The target is Stress-induced-phosphoprotein 1 from Endopterygota.

Target sequence: METAKMINLLKEKGNVALGSENYSEAIDIYTKAIQLDDKNHVLYSNRSAAYVKAGKYEEALQDANKTIELNPTWVKGYSRKGTALSFMQKYTEAISAYSDGK

Starting nanobody, numbered sequentially along the chain: QVQLQESGGGLVQAGGSLRLSCAASGSVSSIIIAGWYRQAPGKQRELVAHSHIIGITEYADSVKGRFTISRDNAKNTVYLQMNSLKPEDTAVYYCNAYVEDRGGDVDAYWGQGTQVTVSS

Folding the sequences together gives this model.
């Protein structure tokens, strides 16, 4: 399907931007992809990672929680949550989040 | 696959010092939280110190001012400098690390422990 192809293209472009340390660009691209499919937990997971790299920890946590909401059995959502919490200096909560993915 | 190996334990007199090392090997991408825990016979394992990747540290009240956690990220090694040691510091000391892989998954790893014995 054309929409699914567009979402995958945006996801890959966002991944390239993130790997190039263009964090603001990666966030914008993932946001565009989310506008096309707001139920895709991978997109929120990727944007959470970009938010951490950009120093936007509250936004990273919100996207991690959305990842878990959309796919509660996907371990990476809990890793994203733990990492966001750890950068917010909430270490007990971060360790608990990492454990919840198990 | 990450392995943690502690070293630097031993027997020391009260008031003395020891430096523990924890070397991480294997598929280590980044260590988000590194820590030291200890367990004395018949007691629960307790936190001694945490070090976060951004340099912020946290200590148990019982060791503040005496113990210092530090990291050498180039060597994937975490240290615990223990000064002014007391008999109540006697325990097995465990290294713990929350390691992020390339894909962003974070798993917890534990070393096998190193004995610290502080005699009066």
């Amino acid at each position: 399907m054309e929409t699914a192809k567009m979402i995958n293209l945006l996801k890959e472009k966002g991944n390239v931007a993130l790997g190039s340390e263009n964090y603001s660009e990666a966030i914008d691209i993932y946001t565009k992809a989310i506008q096309l499919d707001d139920k895709n937990h991978v997109l929120y997971s990727n944007r959470s990672a970009a938010y951490v790299k950009a120093g936007k920890y509250e936004e990273a946590l919100q996207d991690a929680n959305k990842t878990i909401e959309l796919n509660p059995t996907w371990v990476k959502g809990y890793s994203r949550k733990g990492t966001a919490l750890s950068f917010m200096q909430k270490y007990t909560e971060a360790i608990s989040a990492y454990s919840d993915g198990k | 696959q990450v392995q943690l190996q502690e070293s630097g334990g031993g027997l020391v007199q009260a008031g003395g010092s020891l430096r523990l090392s924890c070397a991480a090997s294997g598929s280590v991408s980044s260590i988000i939280i590194a820590g030291w825990y200890r367990q004395a016979p018949g007691k629960q394992r307790e936190l001694v110190a945490h070090s976060h990747i951004i340099g912020i540290t946290e200590y148990a009240d019982s060791v503040k001012g005496r113990f210092t956690i530090s990291r050498d990220n180039a060597k994937n090694t975490v240290y615990l400098q223990m000064n002014s040691l007391k008999p109540e510091d006697t325990a097995v000391y465990y290294c713990n690390a929350y390691v992020e892989d390339r894909g962003g998954d974070v798993d917890a790893y534990w070393g096998q422990g190193t004995q610290v014995t502080v005699s009066s």

All structures and binding outcomes here are computed predictions, and none comes from an assay.

## Trial 1: G103D and D105N

Q: Hypothetically, would G103D with D105N make this binder worse at binding the target or better?

A: Better, by prediction. Both positions lie in the binder's CDR3 loop. G103 hydrogen-bonds through its backbone to the target's K76, and aspartate keeps that bond. The binder's D105 only grazes the target's V75, K76 and S79, whereas asparagine rests against K76. That closer fit may help, but the mutations arrive together, so neither can take the credit. Both are carried forward into the best design so far.

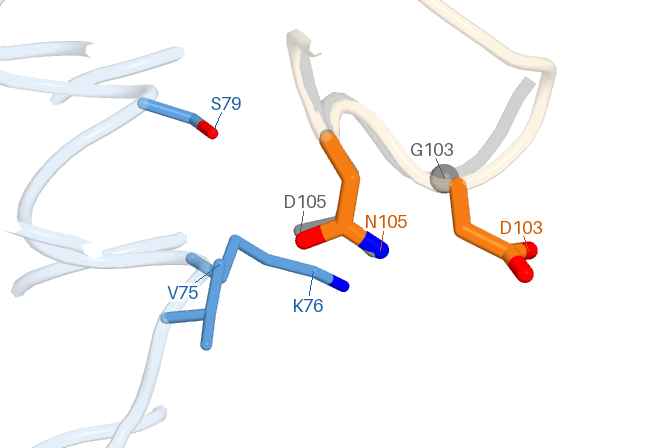
G103D and D105N beside the target's V75, K76 and S79, with old side chains in gray, new ones in orange and target residues in blue. The close-ups each come from a single predicted structure, whose polar contacts are dashed; the text follows the consensus of the predictions, so the two can differ.

## Trial 2: I32Y

Q: In which direction does I32Y push predicted binding?

A: Downward. In the binder's CDR1, I32 has only glancing contact with the target's S86 and Y98. Tyrosine settles against the target's T83 and F87, and the neighboring binder residue I33 gains contact with the target's Y91. The added contacts do not explain the decline, though a bulky ring may disturb how the loop sits. I32 stays.

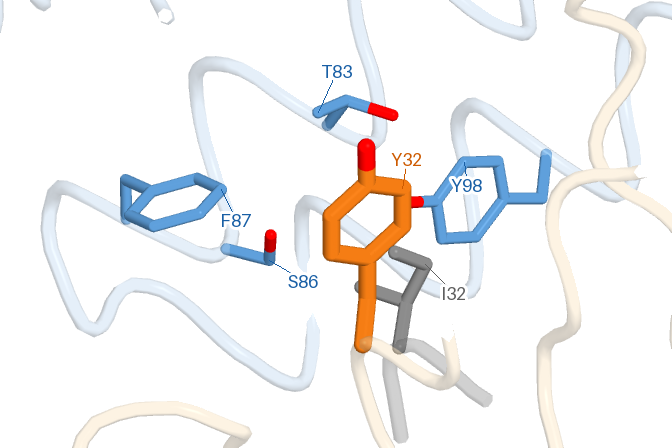
I32Y with the target's T83, S86, F87 and Y98.

## Trial 3: G104A

Q: Is G104A predicted to be harmful or helpful?

A: Harmful, apparently. The binder's G104, in CDR3, brushes the target's K76, S79 and R80, and alanine brushes only the last two. So small a difference explains little. Glycine can adopt backbone angles that are costly for alanine, and the loop may need that freedom, so G104 is kept.

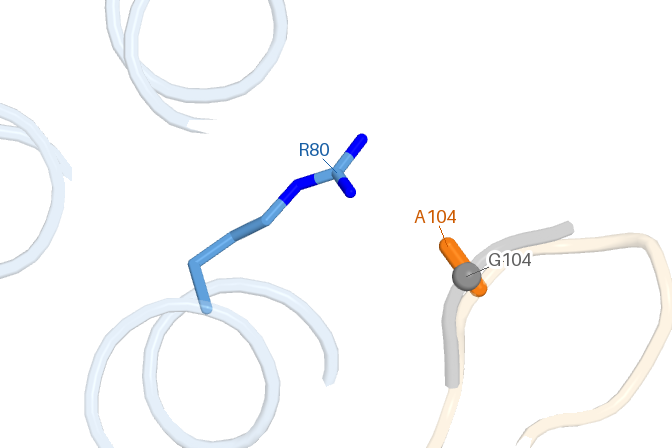
G104A near the target's R80.

## Trial 4: Y98L

Q: How would you summarise the binding consequence of the Y98L variant?

A: Greatly reduced binding is predicted. The binder's Y98, in CDR3, lies against the target's I95 and the target's own Y98. With leucine, the complex has no reliable modelled arrangement, so new contacts cannot be read. Leucine is hydrophobic but shorter and not flat, which suggests that this patch needs the reach or broad face of a ring. The tyrosine remains.

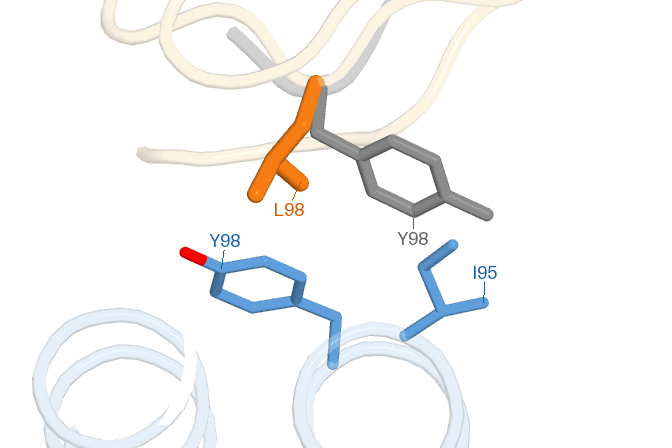
Y98L laid onto the earlier design's pose, with the target's I95 and Y98.

## Trial 5: V106D and A108L

Q: Would V106D with A108L be expected to make the binder worse or better?

A: Far worse. In CDR3, the binder's V106 hydrogen-bonds through its backbone to the target's S79 and nestles against the target's S79 and Y98. The binder's A108 has no lasting contact with the target. The double mutant cannot be placed with confidence. Putting a charge where valine packs is a plausible cause, although the leucine may also contribute. Neither mutation is kept.

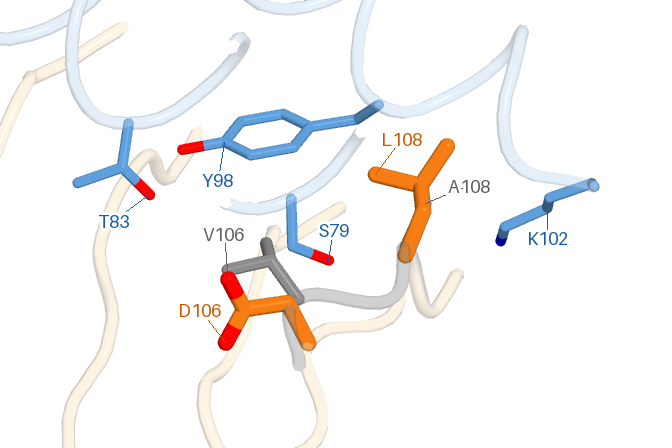
V106D and A108L overlaid on the earlier design's pose, with the target's S79, T83, Y98 and K102.

## Trial 6: V106L

Q: Which way does V106L move modelled binding?

A: Sharply downward. Valine's backbone bond to the target's S79 and its fit against the target's S79 and Y98 give way to an uncertain pose. This mutation comes alone and keeps the side chain hydrophobic, so greasiness is evidently not enough. The site probably suits valine's compact shape, branched close to the backbone, and V106 stays.

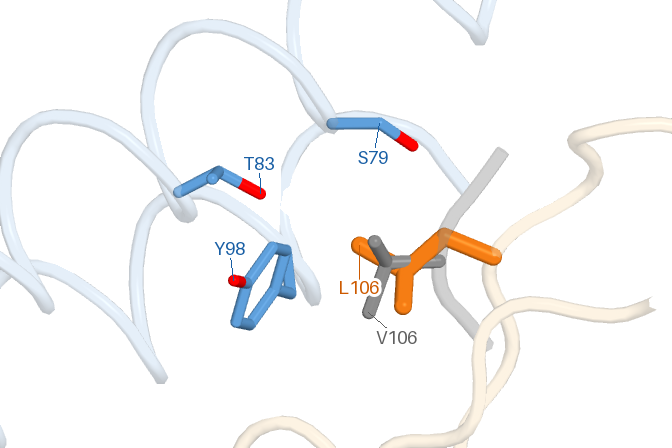
V106L placed on the earlier design's pose, beside the target's S79, T83 and Y98.

## Trial 7: I33M

Q: Does I33M look harmful or helpful in the predictions?

A: Very harmful, apparently. The binder's I33, in CDR1, sits against the target's S86, while the methionine variant finds no dependable position on the target. Methionine is longer and more flexible than isoleucine, and may lack the firm shape that seats this loop. I33 is retained.

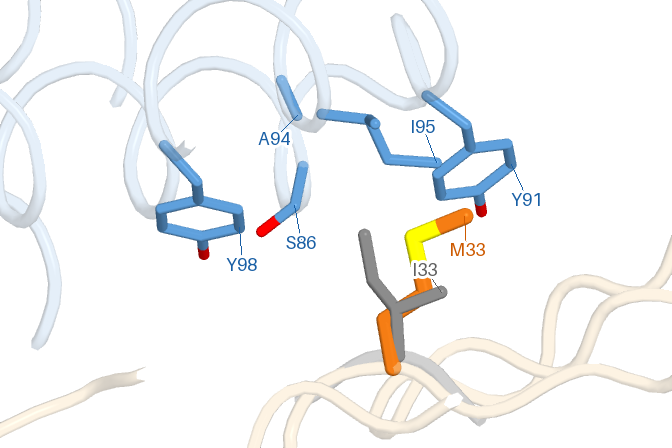
I33M laid onto the earlier design's pose, with the target's S86, Y91, A94, I95 and Y98.

## Trial 8: H52E

Q: In brief, what does H52E do to binding?

A: Predicted binding is greatly reduced. The binder's H52, in CDR2, hydrogen-bonds to both the backbone and the side chain of the target's S86, and presses against the target's S86, F87 and Y91. Glutamate leaves the binding geometry unresolved. Histidine offers a flat ring that can donate and accept hydrogen bonds, and a charged carboxylate is likely a poor substitute among these aromatic neighbors. H52 stays.

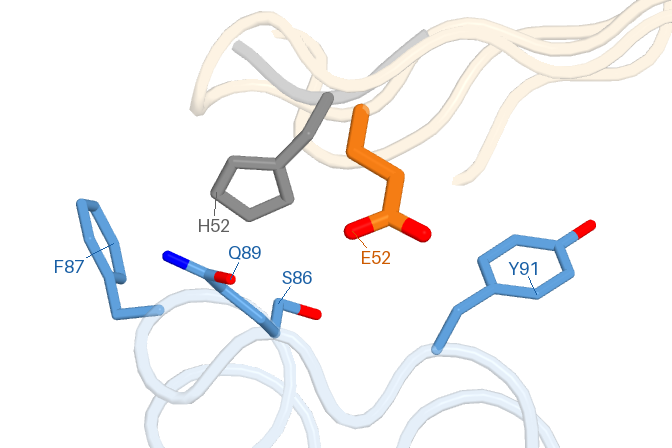
H52E with the target's S86, F87, Q89 and Y91.

## Trial 9: Y98M and V106M

Q: Hypothetically, would Y98M with V106M leave the binder worse off or better?

A: Much worse, as modelled. The mutations replace two CDR3 residues that share the target's Y98: the binder's Y98 also meets the target's I95, and V106 also meets the target's S79. No trustworthy pose emerges with the methionines. Their effects cannot be separated, but the result agrees with the leucine trials in suggesting that shape matters at these positions. Both mutations are dropped.

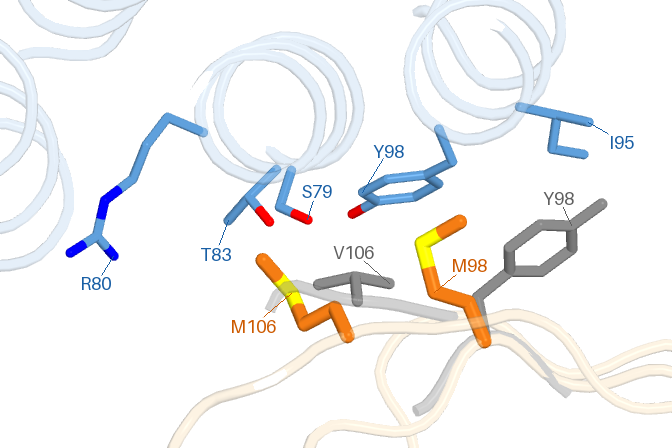
Y98M and V106M overlaid on the earlier design's pose, with the target's S79, R80, T83, I95 and Y98.

## Trial 10: I54S

Q: In which direction is I54S expected to push binding?

A: Upward. The binder's I54, in CDR2, leans on the target's F87, and the smaller serine still does. Elsewhere, the binder's D107 gains close packing against the target's K102. A large hydrophobic group seems unnecessary at position 54, and trimming it may let the binder settle more comfortably. I54S joins the best design so far.

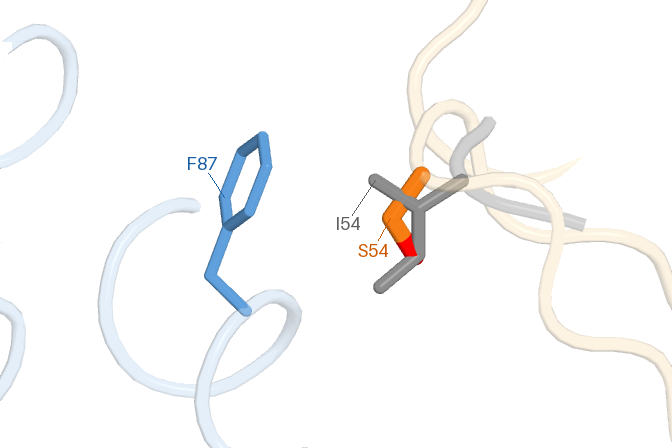
I54S beside the target's F87.

## Trial 11: I56S

Q: Is I56S harmful or helpful to predicted binding?

A: Helpful, apparently. In the best design so far, the binder's I56, also in CDR2, rests on the target's Q89. Serine exchanges that contact for a hydrogen bond to the target's Y91, while the binder's D107 loses its recently gained packing against the target's K102. A small hydroxyl-bearing side chain probably suits these polar neighbors better than isoleucine does. I56S is carried forward.

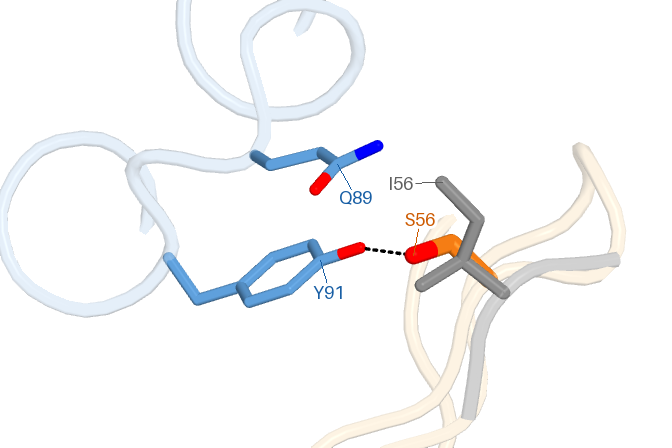
I56S with the target's Q89 and Y91.

## Trial 12: I53S and V106K

Q: What is the binding consequence of I53S together with V106K?

A: A large reduction is predicted. The binder's I53, in CDR2, lies against the target's F87, and V106 holds CDR3 against the target's S79 and Y98. The variant has no convincing placement. A long, charged lysine fits poorly with the apparent need for compactness at 106, but the cost of serine at 53, if any, is unknown. Neither mutation is adopted.

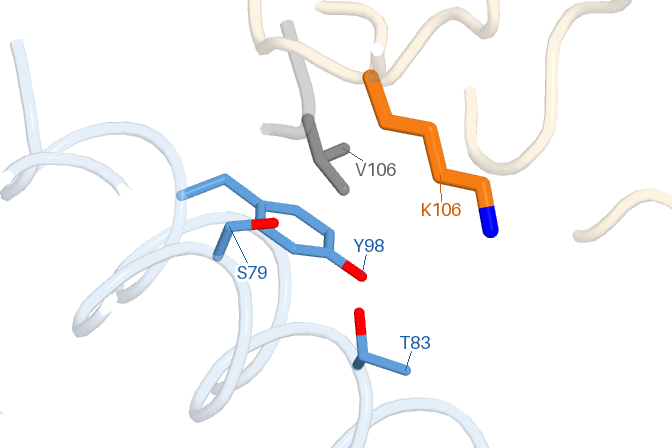
V106K with the target's S79, T83 and Y98.

## Trial 13: I32F

Q: Would I32F make modelled binding worse or better?

A: Worse. Where the binder's I32 skims the target's S86 and Y98, phenylalanine lies against the target's T83 and F87, and the binder's I33 again picks up the target's Y91. This repeats the tyrosine result without the hydroxyl, pointing to the ring's bulk as the likely problem. More contact need not mean a better fit, and I32 stays.

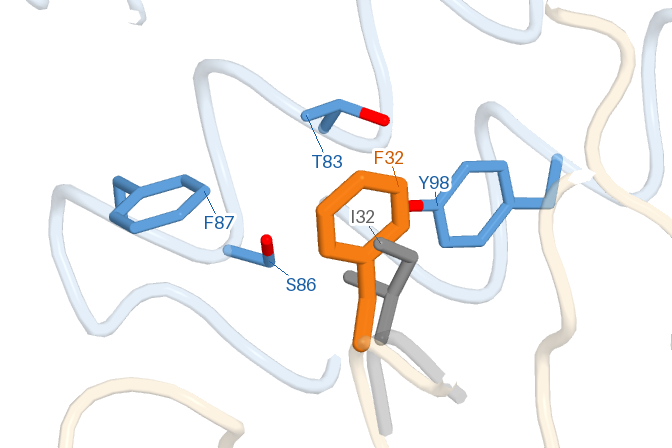
I32F with the target's T83, S86, F87 and Y98.

## Trial 14: H52F

Q: Where does H52F send predicted binding?

A: Steeply downward. Phenylalanine keeps histidine's contact with the target's Y91 but loses the packing on the target's S86 and F87 and both hydrogen bonds to S86. Other contacts shift as well. The binder's I33 moves from the target's S86 to I95, and the binder's S54 leaves the target's F87 to touch Q89 and hydrogen-bond to Y91. The binder's E58 loses contact with the target's Y91. Taken with H52E, this suggests that the site needs both a ring and hydrogen bonding, so H52 is kept.

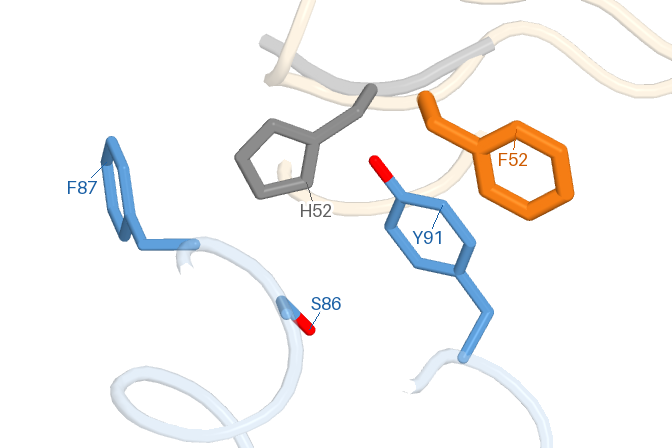
H52F with the target's S86, F87 and Y91.

## Trial 15: D103T

Q: Is D103T expected to harm or help?

A: Neither, apparently. At this CDR3 position, threonine makes the same backbone hydrogen bond to the target's K76 as aspartate does, and as glycine did originally. The bond does not involve the binder's side chain, which may be why the negative charge seems dispensable. The best design so far keeps D103.

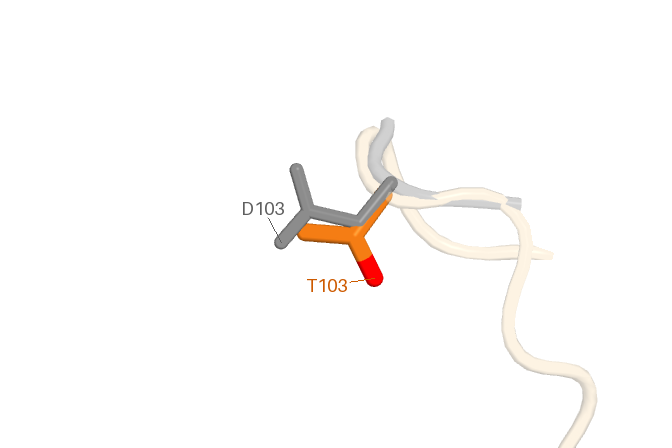
D103T, with no target residue close enough to be drawn.

## Trial 16: D107Q

Q: How would you sum up the effect of D107Q on binding?

A: Predicted binding is essentially unaltered. The binder's D107, in CDR3, forms a salt bridge with the target's K102, whereas neutral glutamine only grazes that lysine. The bridge seems to contribute little, perhaps because water competes for both charges. D107 remains.

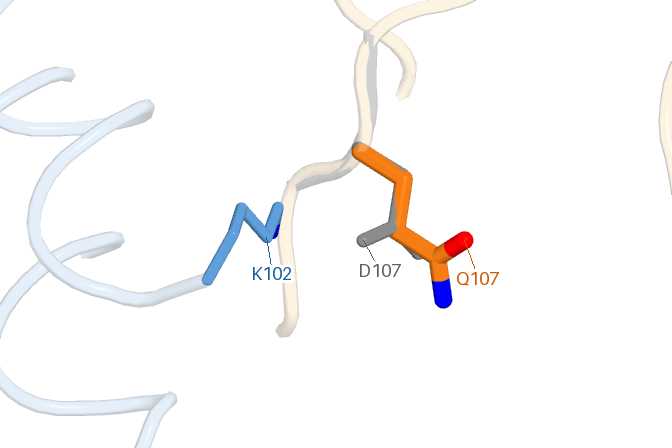
D107Q beside the target's K102.

## What the predictions favor

The best design overall carries I54S, I56S, G103D and D105N. It is predicted to bind far better than the starting nanobody, with a confidently modelled interface.

Final sequence: QVQLQESGGGLVQAGGSLRLSCAASGSVSSIIIAGWYRQAPGKQRELVAHSHISGSTEYADSVKGRFTISRDNAKNTVYLQMNSLKPEDTAVYYCNAYVEDRDGNVDAYWGQGTQVTVSS

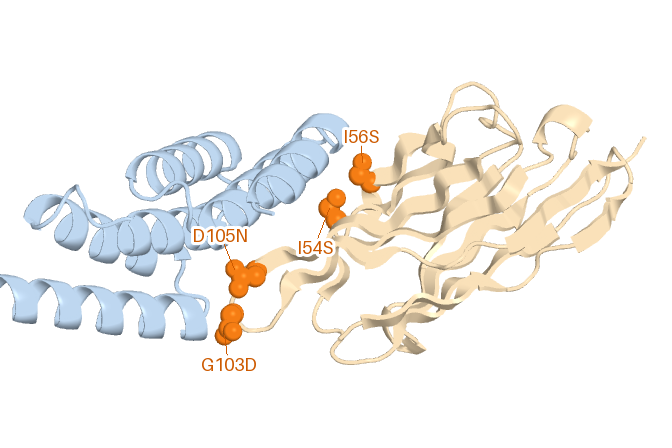
The whole final complex, with the target in pale blue, the binder in pale orange and side chains that differ from the start as orange spheres.

The predictions favor a binder that meets the target's helical surface with closely fitted shapes. Four binder positions appear to carry the interface. H52 supplies a hydrogen-bonding ring at the target's S86, F87 and Y91, and I33 a branched hydrophobic group at the target's S86. The binder's Y98 lays an aromatic face on the target's I95 and Y98, while compact V106 fits against the target's S79 and Y98.

Around these, the predictions favor small polar serines at binder positions 54 and 56, near the target's F87 and Y91, and glycine at 104. The binder's D103 and N105 are favored as a pair beside the target's K76, and I53 keeps its contact with the target's F87, though it is never tested alone. Negative charge appears optional at either 103 or 107.

The changes to avoid in the binder are aromatic rings at 32, methionine at 33, glutamate or phenylalanine at 52, leucine at 98, alanine at 104, and larger side chains at 106. Charge at 106 is also suspect, although it appears only in paired mutations.